# Binder substitutions against a thioredoxin domain-containing protein

The target is a thioredoxin domain-containing protein.

Target sequence: MKKITSPAEFQVSIQSSNLIVAVFKADWCSDCKFIDPFMPEVEAKYEGRLTLIEVDVDQVGDVSQEQNILGIPSFVAYTDGRELVRFVNKLRKSREEIEDFLNKALDVYHTLHDTPETRDTL

Starting minibinder sequence: GREYVEELLETLMEDFFRYGGRHTEGEAEEVRRAIREILEEALREGYSNLELYRLFLALMEKIHEYFDENPDSFDVEEFIRILRER

This is the structural model for those sequences.
């Protein structure tokens, strides 16, 4: 999972026309450590459909504050510099819940990009 | 600043009420007072809003971790002790 090291890098990443999902987390966070063992498999499962980026709230705390992250780990989906959906309503997240969120984000993303006009220009 | 401390305190208390187990109104007021004291002490130590935000996230994690580990009980004194740990 690519780690974001600056606010500028975050802004560049979310400007992508691809589906970008930011994972806001910290090394001290036990709920973050809970997901760490299975997140590589989740990333591999969604390879080619979306890109996961890691945002450390201590290293780039300005980003997390500006994005109104009120708990970690949190998942926020972006495309074209705009937020689509977020999963922030509980801290300890199961793999199934995370994948349900990623599938929802994919559904929203594809709805935005499946219009005849959008498809022709992409 | 002090306005941001109040904002963070309200958010922490909303989360406490959402995820917290059984407690009395008196225990809830003890929790509010303790969290306010933690945030106000940080403000007096010169914490910026970003530093207050980081403290807020750590407190939020402690609240959730406590109730995940104690689903059927609430010890207000131990809870407050955990919140105050650096």
């Amino acid at each position: 999972m690519k780690k974001i090291t600056s606010p500028a890098e975050f802004q560049v990443s979310i400007q992508s026309s691809n589906l970008i999902v930011a994972v806001f987390k910290a090394d001290w966070c036990s709920d973050c450590k809970f997901i760490d063992p299975f997140m590589p498999e989740v990333e591999a499962k969604y390879e080619g459909r979306l890109t996961l980026i890691e945002v450390d709230v201590d290293q780039v705390g300005d980003v997390s504050q500006e994005q109104n992250i009120l708990g970690i780990p949190s998942f926020v989906a972006y495309t074209d510099g705009r937020e689509l959906v977020r999963f922030v309503n509980k801290l300890r997240k199961s793999r199934e819940e995370i994948e349900d969120f990623l599938n929802k984000a994919l559904d929203v993303y594809h709805t935005l990009h499946d219009t005849p006009e959008t498809r022709d220009t992409l | 600043g002090r306005e941001y401390v109040e904002e963070l305190l309200e958010t922490l208390m909303e989360d406490f009420f959402r995820y917290g187990g059984r407690h009395t109104e008196g225990e809830a007021e003890e929790v509010r007072r303790a969290i306010r004291e933690i945030l106000e002490e940080a403000l007096r130590e010169g914490y910026s809003n970003l530093e207050l935000y980081r403290l807020f996230l750590a407190l939020m994690e402690k609240i959730h971790e406590y109730f995940d580990e104690n689903p059927d009980s609430f010890d207000v004194e131990e809870f407050i002790r955990i919140l105050r740990e650096r």

All structures and outcomes described here are predictions from a structural model and have not been verified by measurement.

## Mutant 1

Q: What does Y53I, in helix 3 of the starting binder, do?

A: Predicted affinity falls sharply. Y53 lies against target S64 and Q65 and hydrogen-bonds to the backbone of target I69, whereas the mutant cannot be placed reliably. Isoleucine probably lacks both the reach and the polar tip that this site calls for. The starting sequence remains the working design.

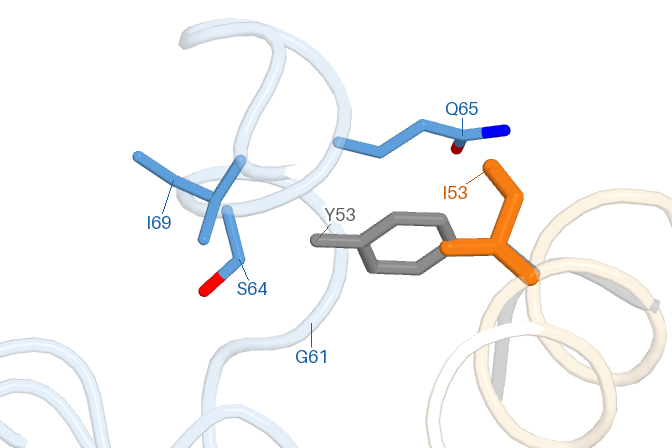
Y53I is overlaid on the earlier pose, with the old side chain gray, the new one orange and target G61, S64, Q65 and I69 blue. The close-ups each come from a single predicted structure, whose polar contacts are dashed; the description keeps to bonds found in a majority of the models.

## Mutant 2

Q: How does F56Y, which adds a hydroxyl to a helix 3 ring, fare?

A: It is predicted to be neutral. Either ring rests on target L70, so the hydroxyl seems to add little to this hydrophobic contact. Binder R18 also comes near the similarly charged target R92. F56 stays.

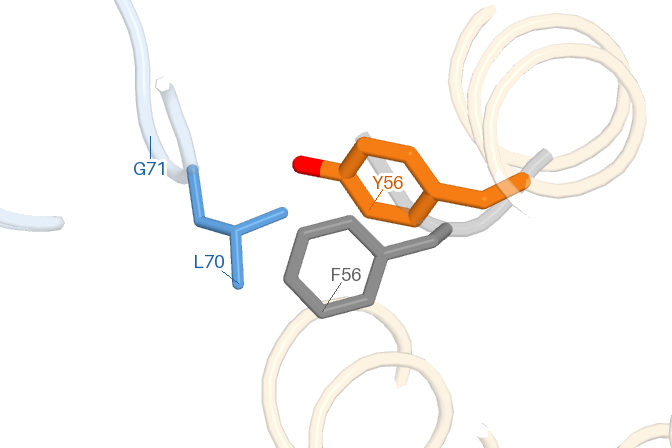
F56Y is shown beside target L70 and G71.

## Mutant 3

Q: What follows from placing an acid in helix 3 with Y53E?

A: The predicted effect is strongly negative, and Y53 is retained. No dependable binding mode emerges. Glutamate is polar, but it has no ring to lay against target S64 and Q65 and cannot donate a hydrogen bond as tyrosine can, which may explain the loss.

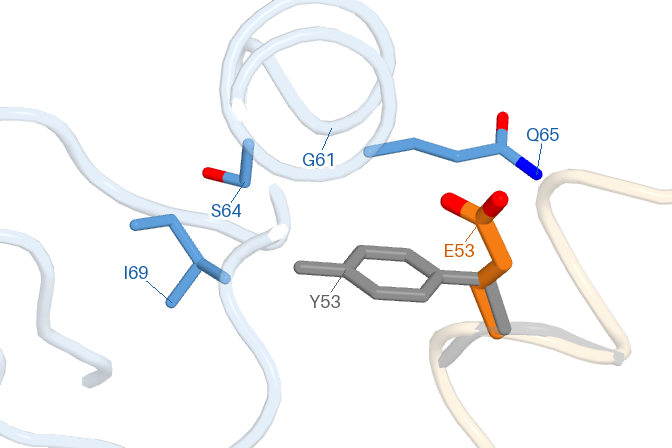
Y53E is overlaid on the earlier pose near target S64, Q65 and I69.

## Mutant 4

Q: How does Y4R+I63Q, spanning helices 1 and 3, compare with the working design?

A: It is far inferior by the score and is dropped. Y4 hydrogen-bonds to target Q65, I63 has no consistent target partner, and the mutant's placement is uncertain. Losing the tyrosine could matter, or glutamine could disturb the binder's own packing, but the two effects cannot be separated.

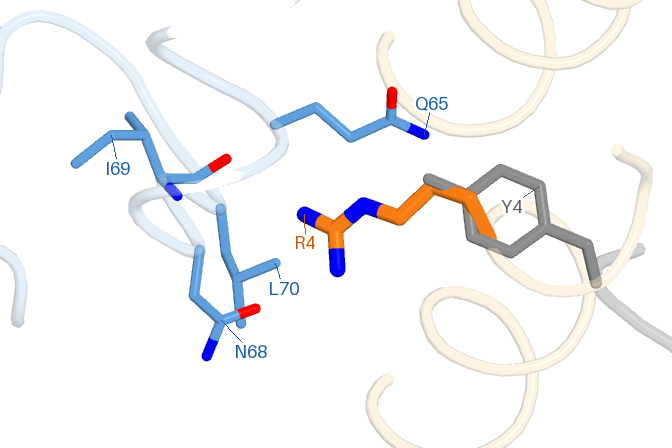
Y4R is overlaid on the earlier pose near target Q65, N68, I69 and L70.

## Mutant 5

Q: What happens when R54F trades a charge in helix 3 for a ring?

A: Predicted affinity is about the same. R54 touches target D58 and hydrogen-bonds to its backbone, while F54 leans on target G61 instead. The contacts may offset each other, or neither may matter much. R54 stays.

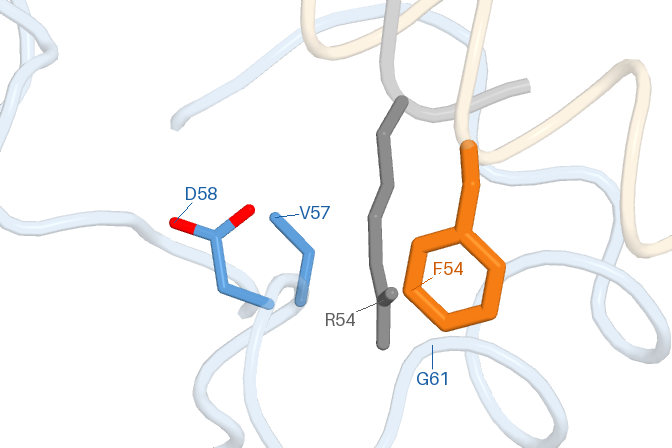
R54F appears with target V57, D58 and G61.

## Mutant 6

Q: What is the effect of E61R, a charge reversal in helix 3?

A: Predicted affinity rises greatly. E61 lies against target W28 and hydrogen-bonds to target S30, but sits close to the negative target D31. Arginine keeps the W28 contact and gives up the hydrogen bond. A long, positive side chain probably suits an aromatic ring with an acidic neighbor much better, even though binder R18 now approaches the positive target R92. E61R enters the working design.

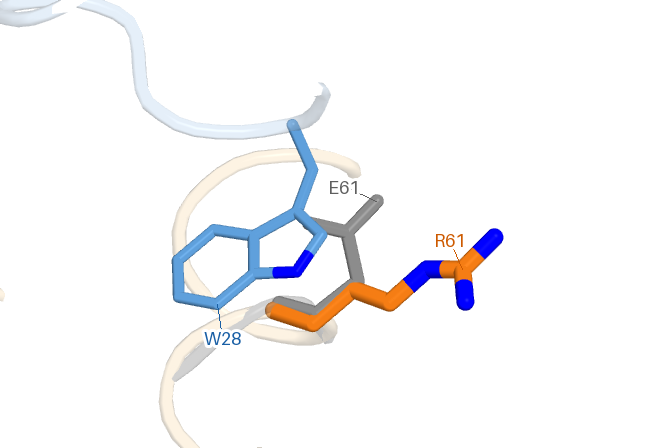
E61R is shown at target W28, with the old binder overlaid on the new pose.

## Mutant 7

Q: How does the working design respond to R18N in helix 1?

A: The predicted effect is negligible. R18 forms a salt bridge with target D31 and a hydrogen bond to the backbone of target K90, whereas N18 only grazes target L91. Relief of repulsion from target R92 may compensate, as may new contacts from binder M60 to target I72 and from binder H64 to target C29 and S30. R18 is kept.

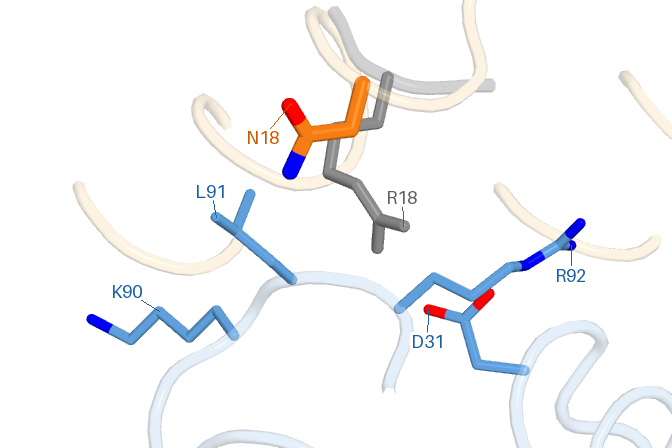
R18N is shown among target D31, K90, L91 and R92.

## Mutant 8

Q: What comes of Y53N+R61E, both in helix 3?

A: The pair is predicted to be highly deleterious and is not adopted. In the working design, Y53 touches target G61, S64, Q65 and L70 and hydrogen-bonds to S64 and the I69 backbone, while R61 meets target W28. The mutant has no convincing docked position. Removing the ring and restoring the acid near target D31 could both contribute.

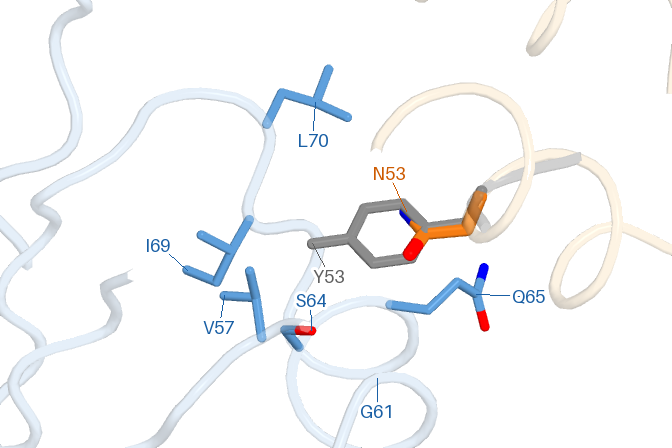
Y53N is overlaid on the earlier pose near target G61, S64, Q65, I69 and L70.

## Mutant 9

Q: Does L50R, early in helix 3, alter predicted affinity?

A: It leaves it roughly level. L50 sits against target D62 and Q65, and arginine replaces this packing with a salt bridge to D62. Pairing charges means stripping water from them, which may be why the exchange is even. L50 stays.

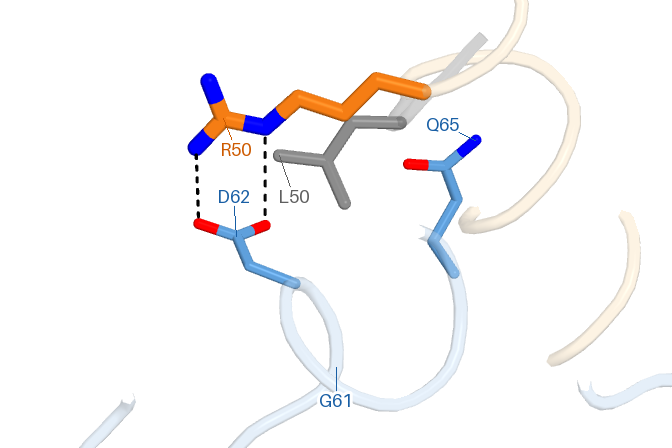
L50R appears beside target G61, D62 and Q65.

## Mutant 10

Q: How does Y19K, in helix 1, fare?

A: It is predicted to be beneficial. Y19 touches target S30 and hydrogen-bonds to target D31, whereas lysine hydrogen-bonds to S30 and forms a salt bridge with D31. That pairing plausibly outweighs its closeness to the positive target R92. Meanwhile, binder R18 is no longer near R92, and binder Y53 loses contact with target L70. Y19K is carried forward.

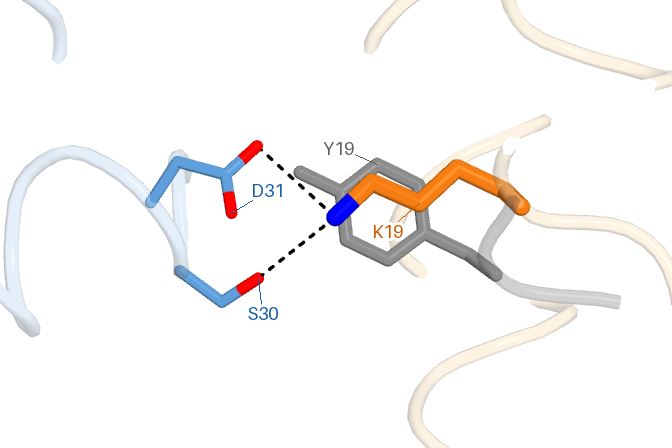
Y19K is shown with target S30 and D31.

## Mutant 11

Q: What does Y53S, which keeps a hydroxyl at this helix 3 position, do?

A: Predicted affinity is much lower. Serine still touches target Q65, but loses the packing against target G61 and S64 and the hydrogen bonds to target S64 and I69. The binder shifts, bringing its Y4 and L8 onto target L70 and pairing its R54 with target D62, while its K19 loses the salt bridge to target D31. A hydroxyl apparently needs the ring to position it, and Y53 stays.

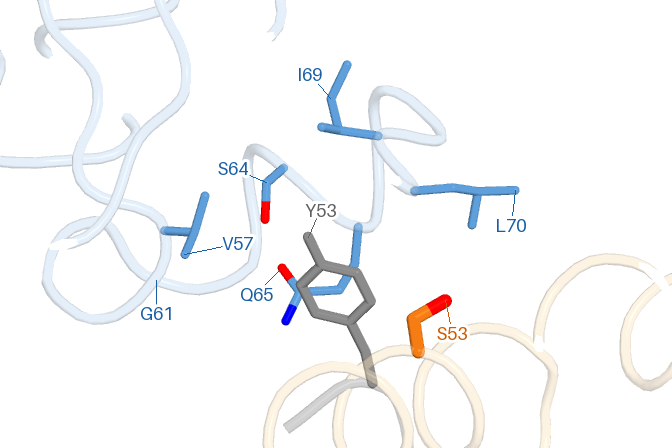
Y53S appears among target G61, S64, Q65, I69 and L70.

## Mutant 12

Q: What is the outcome of Y53N+R61L in helix 3?

A: This mutant is far inferior by the score and is set aside. It alters both the tyrosine that reaches target I69 and the arginine on target W28, and no trustworthy complex results. The earlier substitutions at position 53 suggest that losing tyrosine could suffice, so leucine's share is unknown.

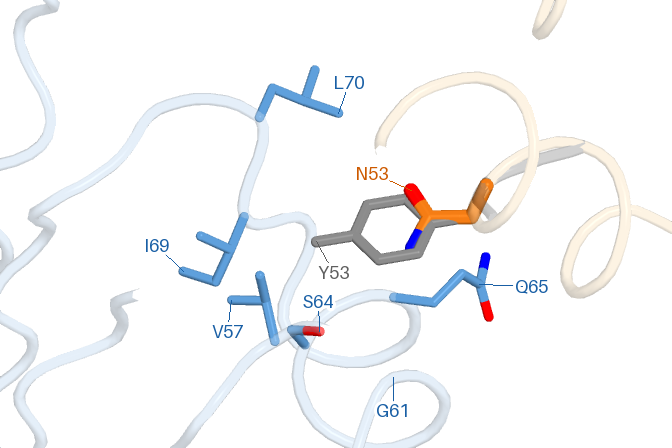
Y53N is overlaid on the earlier pose beside target G61, S64, Q65 and I69.

## Mutant 13

Q: How does R61K, exchanging basic residues in helix 3, compare?

A: The two designs are comparable by the score. Lysine lies against target W28 as arginine does, suggesting that a long chain with a positive end is enough. R61 remains.

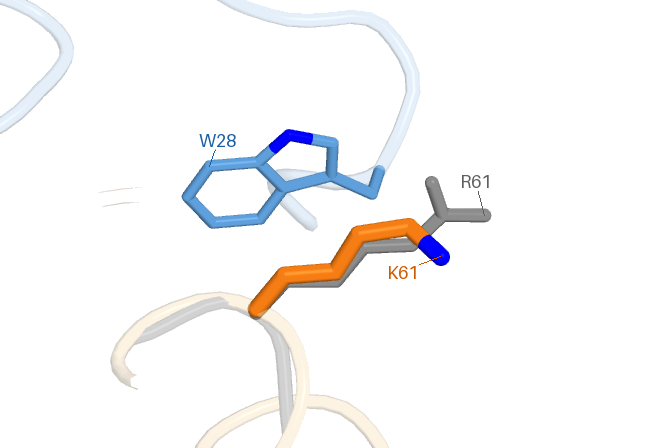
R61K is shown against target W28.

## Mutant 14

Q: What results from T11Q+N49T, in helices 1 and 3?

A: The predicted effect is positive. Q11 keeps threonine's contact with target L70, and T49 settles against target Q65, which N49 only brushes. Binder K19 also gains contact with target L91, and binder D68 hydrogen-bonds to target S30. A closer overall fit may be responsible, though neither substitution can be credited alone. Both join the working design.

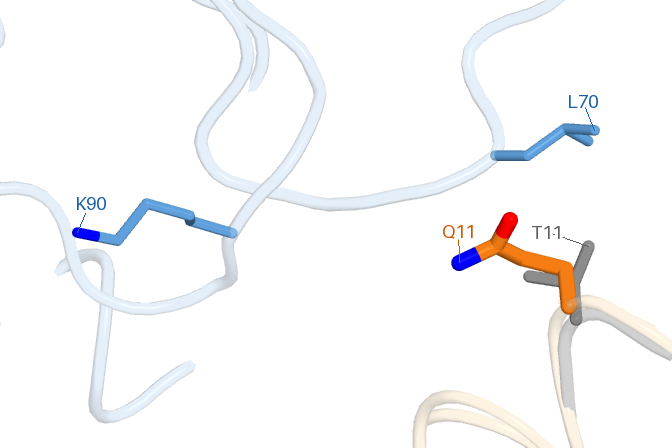
T11Q appears with target L70 and K90.

## Mutant 15

Q: What does R54K do in helix 3?

A: Predicted affinity hardly moves. In this design R54 only skims target D62, and lysine finds no lasting partner, so there seems to be little to lose. R54 is kept.

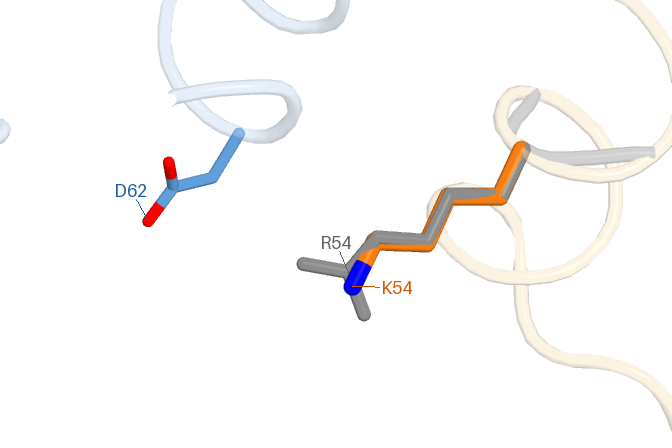
R54K is shown near target D62.

## Mutant 16

Q: What happens when Q11K adds a charge to helix 1?

A: The substitution is predicted to be neutral. Both side chains rest on target L70, probably through their methylene groups. Binder E7 loses its hydrogen bond to target N68 at no evident cost. Q11 stays.

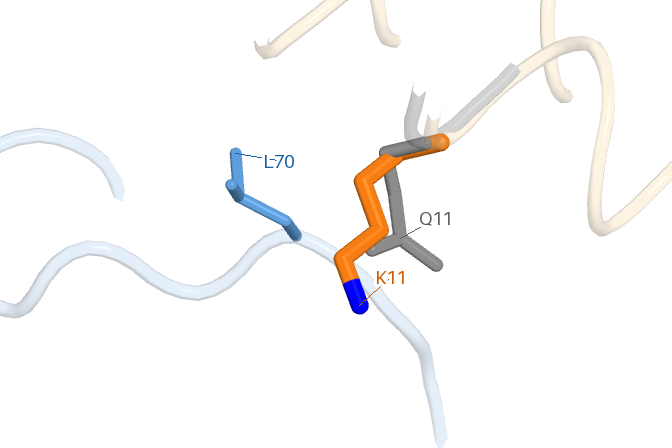
Q11K appears next to target L70.

## Mutant 17

Q: How does R61I, a branched hydrophobic substitution in helix 3, fare?

A: Predicted affinity falls steeply, so R61 is retained. Isoleucine still touches target W28, suggesting that contact alone is insufficient without the length or charge shared by arginine and lysine. Hydrogen bonds from binder E7 to target N68 and from binder Y53 to target S64 also disappear. New contacts from binder Q11 to target G71 and from Y53 to target L70 apparently do not compensate.

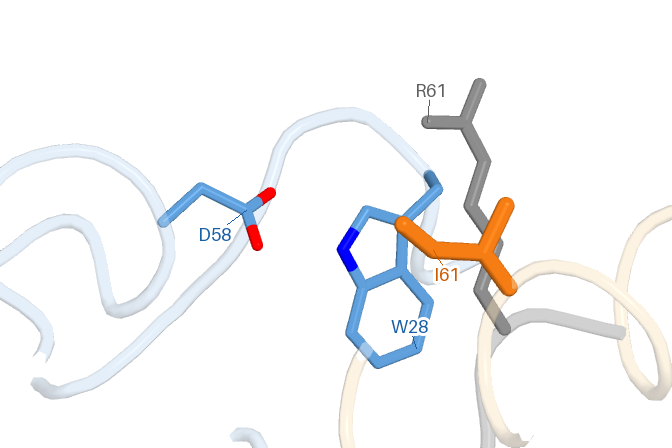
R61I is shown with target W28 and D58.

## Mutant 18

Q: What is the effect of D15L+R54N, in helices 1 and 3?

A: Predicted affinity is lower, and the pair is dropped. D15 lies against target L91 and R54 grazes target D62, but neither replacement holds a contact. Binder K19 leaves L91 and nears the positive target R92, and the hydrogen bonds to target N68 and S64 are lost, although binder H64 gains target C29. Since position 54 tolerates other substitutions, D15L is the likelier cause, but it is not tested alone.

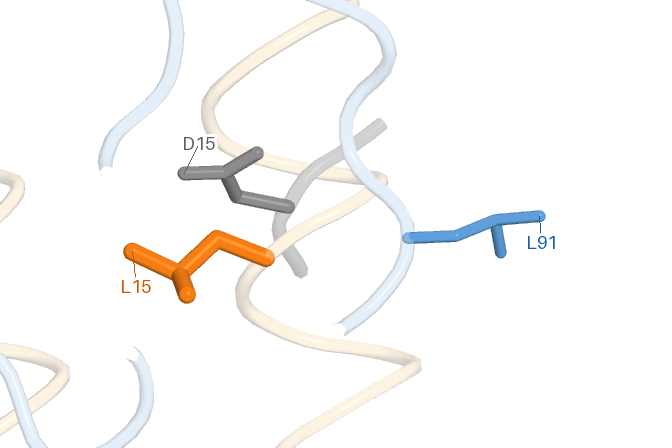
D15L appears beside target L91.

## Mutant 19

Q: What follows from reversing a helix 1 charge with E7R?

A: Predicted affinity is essentially unchanged. E7 hydrogen-bonds to target N68 and lies against target L70, while arginine scarcely reaches either. These contacts appear dispensable, and E7 stays.

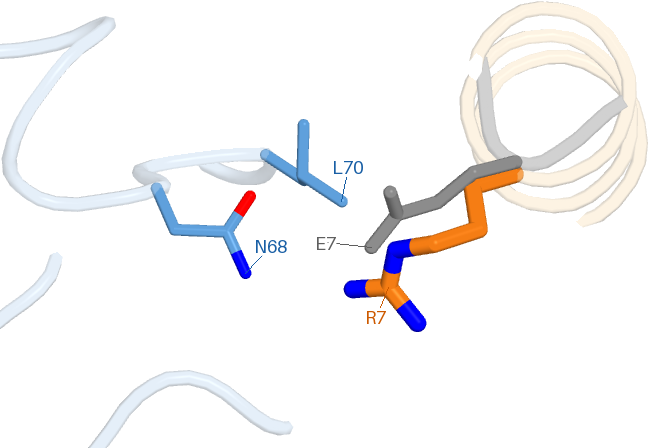
E7R is shown with target N68 and L70.

## The final design and what the target favors

The best design overall carries T11Q+Y19K+N49T+E61R and is far superior to the starting binder by the score.

Final sequence: GREYVEELLEQLMEDFFRKGGRHTEGEAEEVRRAIREILEEALREGYSTLELYRLFLALMRKIHEYFDENPDSFDVEEFIRILRER

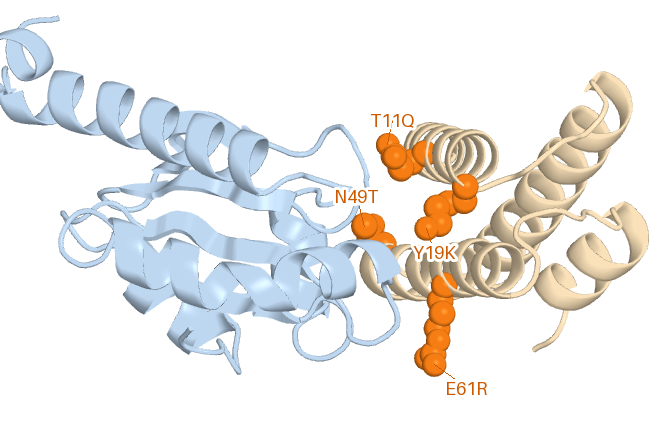
The whole final complex is shown with the target pale blue, the binder pale orange and the side chains that differ from the start as orange spheres.

The predictions favor an interface anchored by binder positions 53 and 61 in helix 3. At 53 they favor tyrosine, whose ring lies along target S64 and Q65 and which hydrogen-bonds to S64 and the backbone of target I69. At 61 they favor a long, positive side chain, arginine or lysine, against target W28. Between these anchors, binder F56, L57 and M60 cover target L70, V57 and W28 respectively, though only position 56 is varied, and it accepts tyrosine too.

In helix 1, lysine is preferred to tyrosine at 19, where it engages target S30 and D31. Binder Q11 and T49 are favored as a pair, and D15 is probably worth keeping against target L91. Binder positions 7, 18, 50 and 54 tolerate the single substitutions tried, so a hydrogen bond or salt bridge in a model need not raise predicted affinity.

The predictions argue against isoleucine, glutamate or a small polar residue at binder position 53, against glutamate or isoleucine at 61, and against the combinations Y4R+I63Q and D15L+R54N.